# Designing a nanobody against a VRR-NUC domain containing protein

Target sequence (the protein, or possibly one domain of it): MRAARVDQNHEQVVTALRAAGATVQSLAGVGKGVPDLLVGYQGQTLLLEVKDGHKPPSKRALNEDQLRWHGNWNGGALAVVDSPDGALRILGVLK

Starting binder, a nanobody of 113 residues: EVQLVESGGGVVQPGGSLRLSCVASRIIDIIHPMAWYRQTPGNQRDWLATIDSDGYTNYADSVKGRFTVSRDNAKNTVYLQMNSLRPEDTALYYCRDFTRGYWGQGTLVTVSS

Predicted starting complex, target first:
Amino acid sequence: MRAARVDQNHEQVVTALRAAGATVQSLAGVGKGVPDLLVGYQGQTLLLEVKDGHKPPSKRALNEDQLRWHGNWNGGALAVVDSPDGALRILGVLK
Amino acid sequence: EVQLVESGGGVVQPGGSLRLSCVASRIIDIIHPMAWYRQTPGNQRDWLATIDSDGYTNYADSVKGRFTVSRDNAKNTVYLQMNSLRPEDTALYYCRDFTRGYWGQGTLVTVSS
């Protein structure tokens, strides 16, 4: 049994971030609403939640655990991205 | 940097209505998913409603049917229409930009009998 199925969009996002020079650590196995990715870039630490932008809105909405986690995070940047380009825009690599 | 400014809070009687506004201080990207939360002293923030970039909305069960989230992209503004207010709706209300992870400063709503 795989711990989680590999999401093509998730893998593409990670690849794009690393190609831009970011350090990326998956947190997907932690659960309880914790964002998918811990990202280090140019002295900044970011948390990214990855959703599949090709899915309808109902399929890419944050679930209850994620909404609670996001609403109570008081640390650094925390964002939701739905594509590799979206992730690069968060880093400021892409406009 | 983006600042979010909530407004429209105030004191209202039970059963009353208020409309909250959340304005981004710069016009940089109004297609972001946005949400409303509220917080009472000593408690975590509670999610209330989300509006995504396509205009789809979701609501917490505690406010479904009473609150409506909407957006006006031309004004870079998200609204929360709150109807049939109850004393337990008393809280500090925040908006949040999920794409950039920013919070507003909050606007206080007091529902007093």

The site on the target includes helical residues (P57, S58, R60, E64, L67, H70, G71, N72, I90), strand residues (K51, L78, A79, V80) and loop residues (G53, A61, L62, D82). Numbering runs sequentially along each chain and follows no antibody scheme. All structures and effects on binding described here are computed predictions, not laboratory measurements.

The starting binder uses both its framework and its CDR loops. Framework residues Y37, Q44, R45, W47 and W103 meet the target around L67, G71 and N72. In CDR2, D54 forms a salt bridge with the target's R60, and Y56 rests on P57. In CDR3, F98 lies against the target's L62, L67, H70 and V80, while the backbones of F98 and G101 hydrogen-bond to those of V80 and L78, respectively.

Each design is made from the running best and compared with it. We begin with the starting binder in that role.

## 1. D52P

The CDR2 substitution D52P scores below the starting binder. D52 only grazes the target's P57, and the proline variant has no reliable placement on the target. So light a contact explains little. Proline removes a charge and restricts the backbone, and either could disturb the loop.

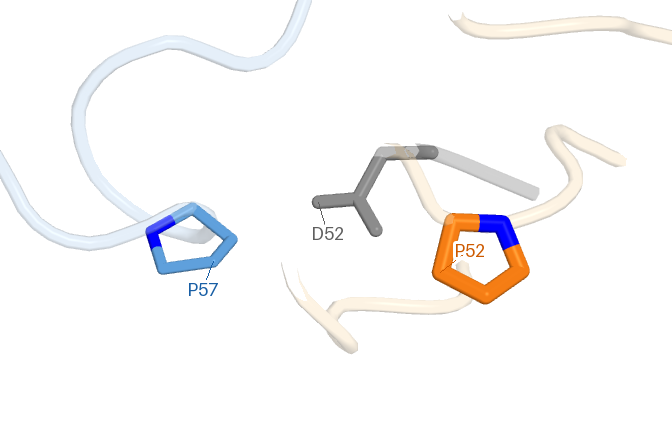
D52P laid onto the earlier design's pose, with the old side chain in gray, the new one in orange and the target's P57 in blue. Each close-up shows one of several predicted models, with close polar atoms joined by dashes; the discussion ignores those that don't recur across predictions.

## 2. F98V

In CDR3, F98V is predicted to impair binding severely. The phenylalanine lies against the target's L62, L67, H70 and V80, a largely nonpolar patch, and with valine the model finds no convincing complex. Valine is also hydrophobic, but it is short and branches next to the backbone, so it may fail to reach into the patch.

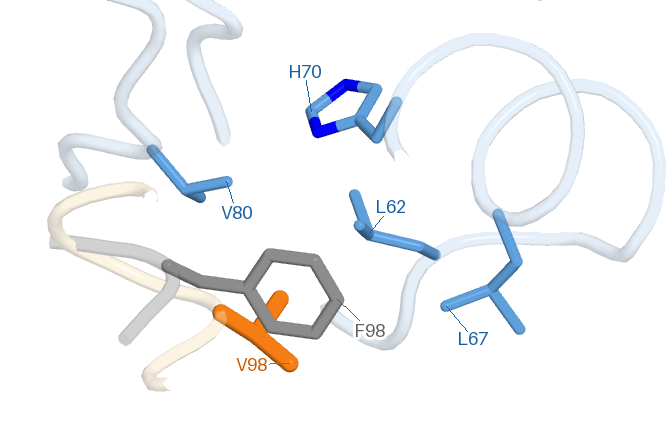
F98V with the target's L62, L67, H70 and V80.

## 3. Y56F

With Y56F in CDR2, predicted affinity is essentially unchanged. The tyrosine rests on the target's P57, whereas the phenylalanine makes no consistent contact. The hydroxyl group therefore seems dispensable here. The substitution is not carried forward.

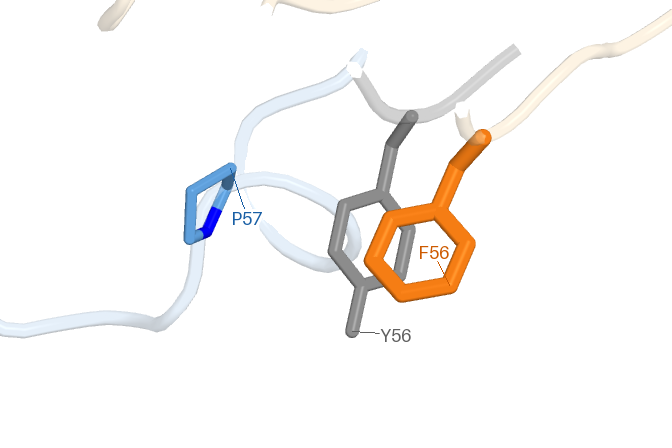
Y56F beside the target's P57.

## 4. D52Y, F98M and T99I

Combining D52Y in CDR2 with F98M and T99I in CDR3 makes the design less likely to bind, by the model. Beforehand, D52 brushes the target's P57, F98 occupies the nonpolar patch, and T99 lightly touches A79, V80 and I90. The variant's position is too uncertain to give new contacts. Two small polar residues become bulkier and a rigid ring becomes a flexible chain, but their effects cannot be separated.

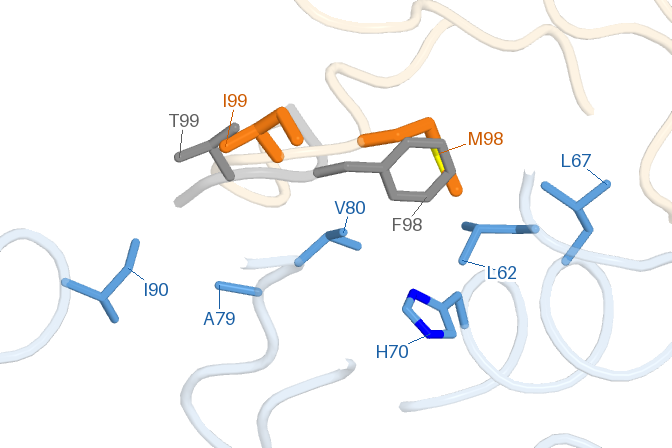
F98M and T99I with the target's L62, L67, H70, A79, V80 and I90.

## 5. D54L

Predicted affinity falls sharply with D54L in CDR2. The aspartate forms a salt bridge with the target's R60, and the leucine variant cannot be placed with confidence. Leucine is similarly shaped but uncharged, which suggests that this part of the loop benefits from an acidic group near the arginine.

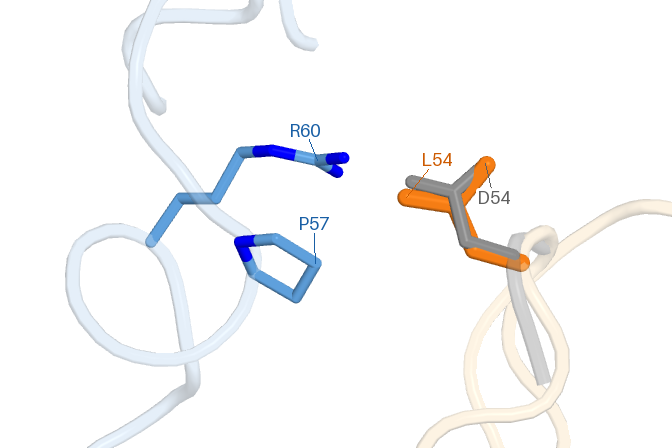
D54L superimposed on the earlier design's pose, near the target's P57 and R60.

## 6. P33W

The CDR1 substitution P33W scores far above the starting binder. The proline has no lasting contact with the target, while the tryptophan lies against L62, V80 and D82. Elsewhere, the binder's R100 gains a contact with the target's I90.

The broad indole ring probably covers surface that proline leaves unused. L62 and V80 also touch the binder's F98, so CDR1 and CDR3 now share one nonpolar patch. This design becomes the running best.

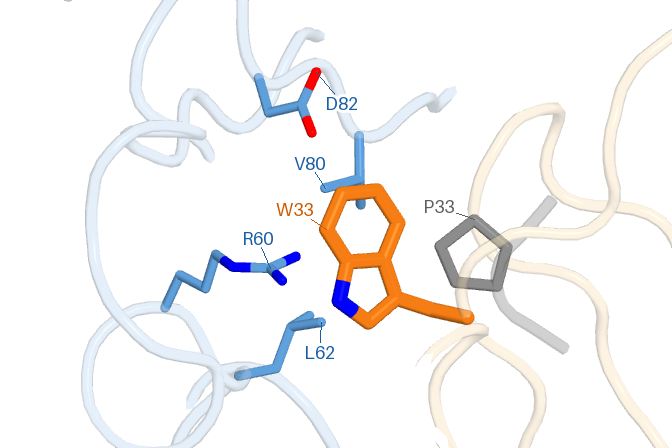
P33W with the target's R60, L62, V80 and D82.

## 7. R96S

R96S, in CDR3, is predicted to impair binding greatly. The arginine only skims the target's H70 and L78, and serine has no regular contact at all. These contacts do not account for so large a loss. The long, charged side chain may help support CDR3, a role that would not show among contacts with the target.

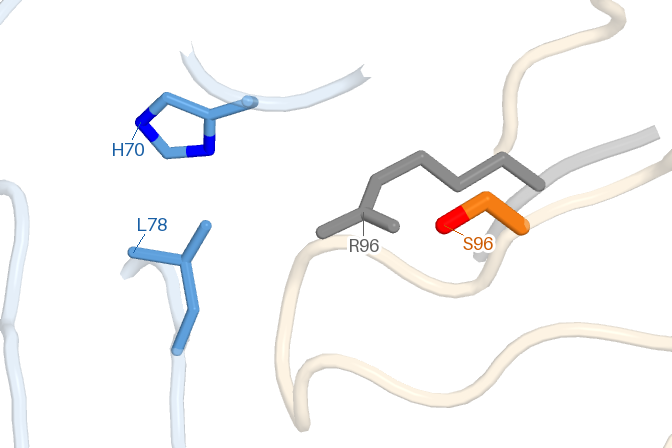
R96S near the target's H70 and L78.

## 8. D54Q, F98K and T99S

Together, D54Q, F98K and T99S score far below the running best. Before the change, D54 touches the target's P57 and pairs with R60, F98 sits in the nonpolar patch, and T99 grazes A79, V80 and I90. No dependable pose emerges afterward. Glutamine cannot form the salt bridge and lysine brings a charge to a hydrophobic surface. Both are plausible causes, though no substitution is isolated.

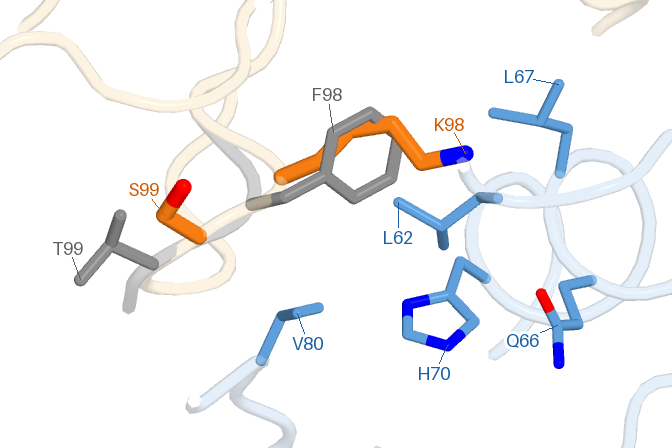
F98K and T99S laid onto the earlier design's pose, with the target's L62, Q66, L67, H70 and V80.

## 9. Y56F, F98G and G101L

With Y56F, F98G and G101L, the binder is much less likely to bind, by the model. F56 loses the tyrosine's contacts with the target's P57 and S58. G98 keeps the backbone hydrogen bond to V80 but has no side chain to fill the patch. L101 lies against A77, L78 and A79, where glycine only brushed L78.

The binder's R45 and R96 also gain hydrogen bonds, to the target's N74 and the backbone of H70 respectively, while R100 leaves I90. New contacts evidently need not make a better design, and the emptied patch may outweigh them.

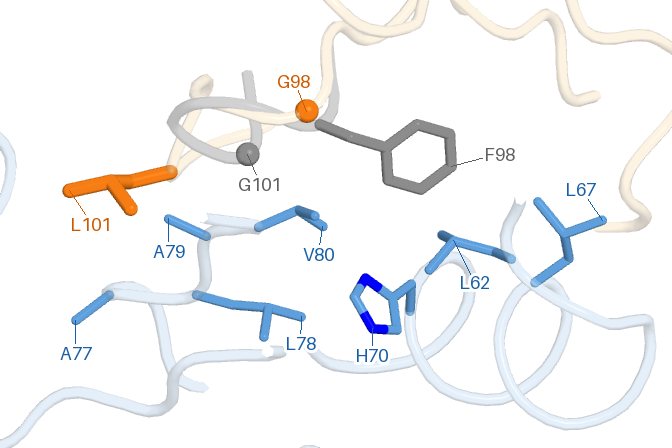
F98G and G101L with the target's L62, L67, H70 and A77 to V80.

## 10. F98G

F98G alone makes predicted affinity fall steeply. Where phenylalanine packs against the target's L62, L67, H70 and V80 and holds a backbone hydrogen bond, glycine merely grazes V80. The binder's R96 now rests on H70 without making up the loss. This substitution could by itself explain design 9, and it suggests that position 98 needs a substantial side chain.

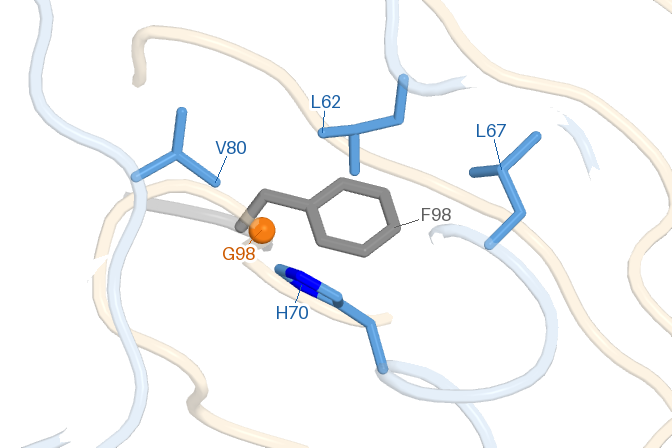
F98G with the target's L62, L67, H70 and V80.

## 11. Y56P

Y56P scores below the running best. Tyrosine covers the target's P57 and S58, while proline reaches only P57, and the binder's D52 also settles against P57. Since phenylalanine was tolerated in design 3, the cost may come from losing the aromatic ring or from constraining the CDR2 backbone.

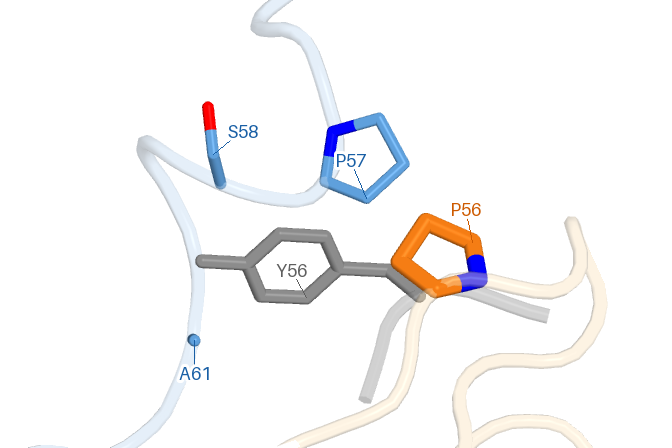
Y56P near the target's P57, S58 and A61.

## 12. W33D, R96N and G101K

The set W33D, R96N and G101K is predicted to impair binding heavily. D33 forms a salt bridge with the target's K51 but gives up the tryptophan's packing on L62, V80 and D82. N96 loses the arginine's light contacts with H70 and L78. K101 brushes G75, G76 and A77 in place of L78, and the binder's R100 loses I90.

An exposed salt bridge may be a poor exchange for a buried ring. However, shortening R96 was also costly in design 7, so the loss cannot be assigned to position 33 alone.

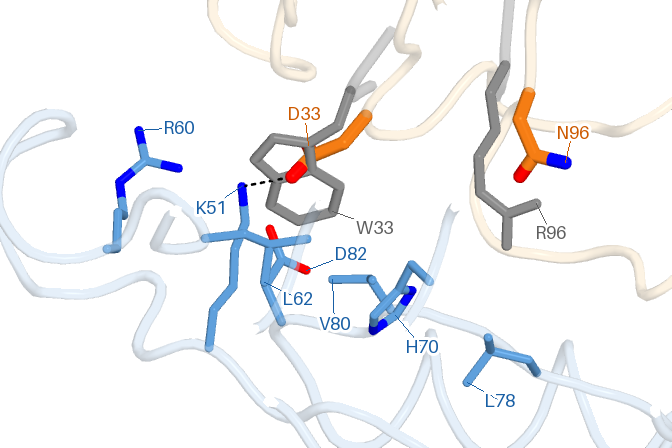
W33D and R96N with the target's K51, R60, L62, H70, L78, V80 and D82.

## 13. D52E, D54E and G55D

Predicted affinity rises with the CDR2 substitutions D52E, D54E and G55D. E52 lightly touches the target's P57 and R60, as aspartate did, and now also A61. E54 stays against P57, although the salt bridge to R60 is not seen in this model. Position 55 has no stable contact before or after.

The contacts do not explain the gain. Longer acidic side chains and an extra negative charge may suit the surroundings of R60, but no single substitution can be credited. All three are carried forward in the new running best.

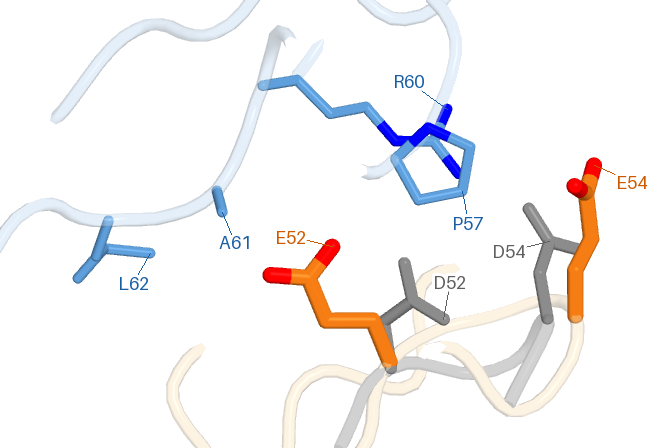
D52E and D54E with the target's P57, R60, A61 and L62.

## 14. E52V

By the model, E52V leaves the design far less likely to bind. The glutamate only skims the target's P57, R60 and A61, yet the valine variant has no trustworthy pose. Every design that removes the acid at position 52 has lost ground, as in designs 1 and 4. Its charge may therefore matter more than its light contacts imply.

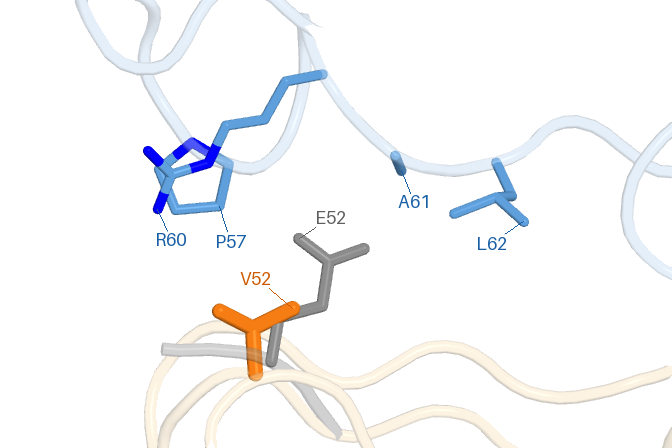
E52V superimposed on the earlier design's pose, with the target's P57, R60, A61 and L62.

## 15. W33Y, R100Y and G101R

A design with W33Y, R100Y and G101R scores below the running best, in which W33 lies against the target's K51, R60, V80 and D82. Y33 keeps V80 and hydrogen-bonds to the backbone of R60, but covers less surface. Y100 brushes L78, where arginine packed on I90. R101 rests on A77 and loses glycine's backbone hydrogen bond to L78.

The binder's T99 also loses its backbone bond to V80, while R45 gains hydrogen bonds to the target's N74 and the backbone of G71. Both the smaller ring and the looser pairing of CDR3 with the target strand could contribute.

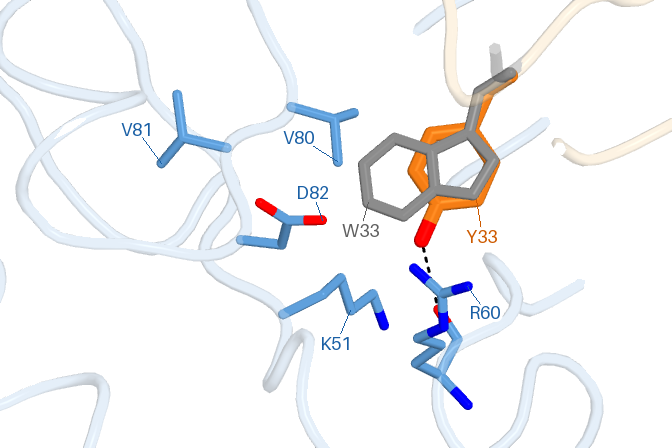
W33Y with the target's K51, R60, V80, V81 and D82.

## 16. Y56S

Y56S is predicted to impair binding. Like proline in design 11, serine keeps the target's P57 and loses S58. Farther away, the binder's T99 loses its backbone bond to V80, and R96 gains a hydrogen bond to the backbone of L78. The variants at position 56 together suggest a preference for an aromatic ring. Direct contact cannot be the whole reason, since phenylalanine was tolerated without any steady contact.

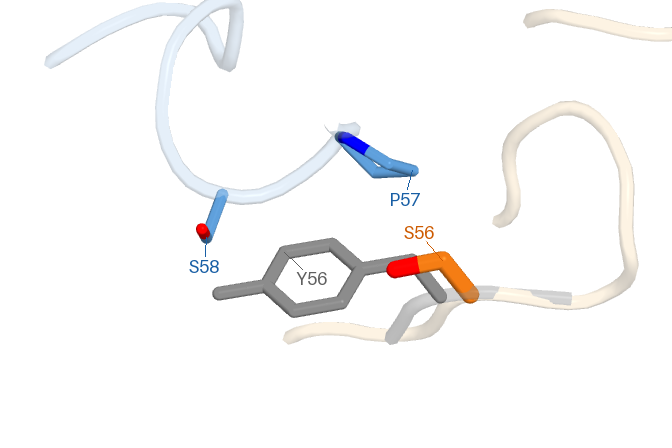
Y56S beside the target's P57 and S58.

## 17. F98L

F98L scores above the running best. Leucine keeps the backbone hydrogen bond to the target's V80 and the packing on L67, but gives up phenylalanine's packing on L62, H70 and V80. In the binder's framework, Y37 gains packing on the target's L67, and W47 on E64.

Leucine reaches farther than valine and is less bulky than phenylalanine, so it may occupy the patch while letting the framework settle closer. The substitution joins the running best.

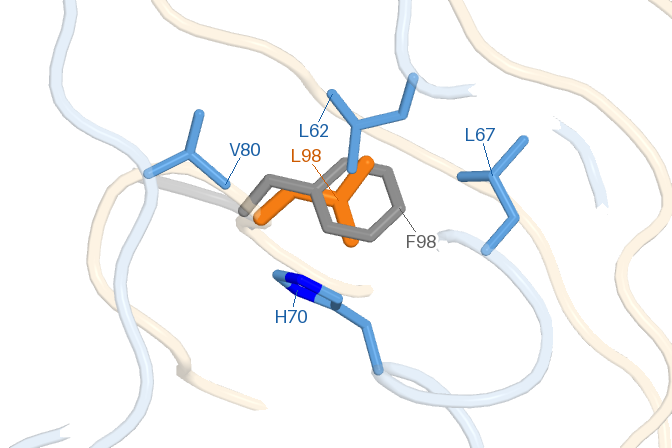
F98L with the target's L62, L67, H70 and V80.

## 18. T99I

With T99I, predicted affinity falls a long way. Isoleucine retains threonine's backbone hydrogen bond to the target's V80 and adds packing on that residue. The binder's S53 gains a hydrogen bond to the target's R60, while W33 loses contact with D82. These changes do not readily explain the size of the drop. The larger side chain may shift the neighboring packing, or threonine's hydroxyl may help shape CDR3.

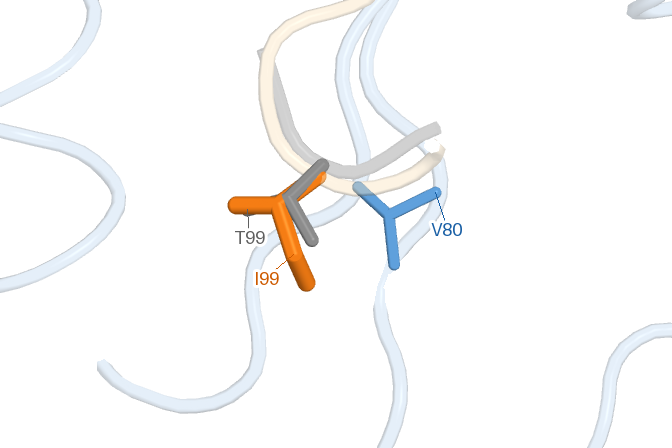
T99I beside the target's V80.

## 19. Y56P, L98P and T99A

The combination of Y56P, L98P and T99A scores far below the running best. Beforehand, Y56 covers the target's P57 and S58, L98 rests on L67, and both L98 and T99 hydrogen-bond to the backbone of V80. The variant has no credible placement. Proline lacks an amide hydrogen and could disrupt that backbone pairing at position 98, but Y56P is unfavorable by itself, and the effect of T99A is not isolated.

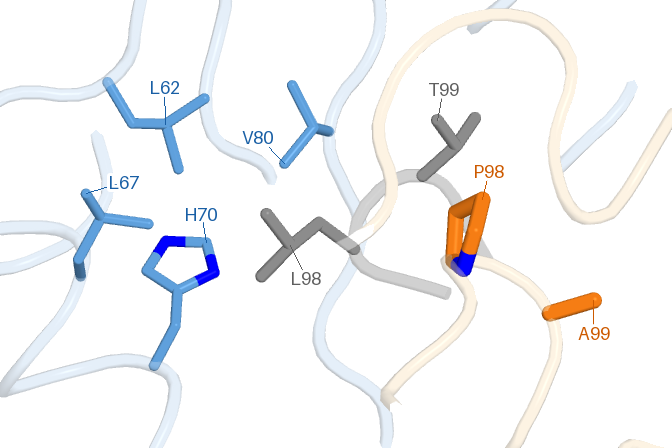
L98P and T99A laid onto the earlier design's pose, with the target's L62, L67, H70 and V80.

## The final design

The best design overall is design 17, which carries P33W, D52E, D54E, G55D and F98L. It scores far above the starting binder, and its interface is predicted with confidence.

Final sequence: EVQLVESGGGVVQPGGSLRLSCVASRIIDIIHWMAWYRQTPGNQRDWLATIESEDYTNYADSVKGRFTVSRDNAKNTVYLQMNSLRPEDTALYYCRDLTRGYWGQGTLVTVSS

In this model, the binder's E52 and E54 both rest on the target's P57 and form salt bridges with R60, which supports the proposed role of charge in CDR2. In CDR1, I31 lies against the target's G53, R60 and D82, and W33 spans K51, R60, L62, V80 and D82.

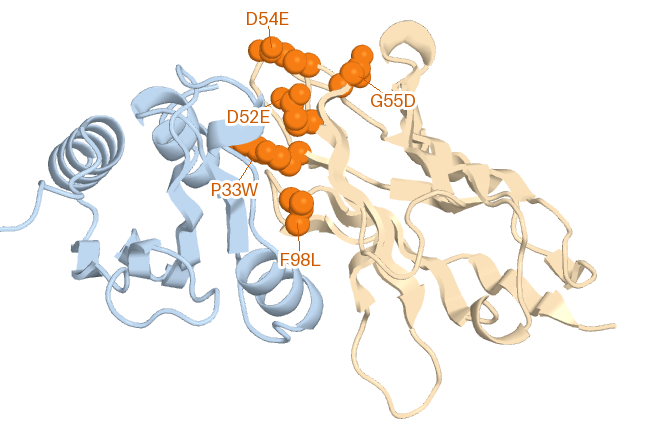
The whole final complex, with the target in pale blue, the binder in pale orange and the side chains that differ from the start as orange spheres.

## What this target wants from a binder

The predictions favor a broad aromatic side chain at binder position 33, where tryptophan covers the target surface around L62, V80 and D82. At position 98 they favor a hydrophobic residue long enough to reach the target's L67. Leucine does best, followed by phenylalanine, while valine and glycine fare very poorly. The backbone at positions 98 and 99 should remain free to pair with the target's V80.

In CDR2, the predictions favor acidic residues at 52 and 54, facing the target's R60, and an aromatic ring at 56. The best design uses glutamates together with D55, although these were only tested as a group. The binder's framework residues Y37, Q44, R45, W47 and W103 complete the interface along the target's helix from E64 to N72, and they were never varied.

The predictions argue against removing the CDR2 acids, putting proline at 52 or 56, shortening R96 or replacing T99 with isoleucine. Larger residues at G101 appear only in unfavorable combinations, so glycine remains the cautious choice there.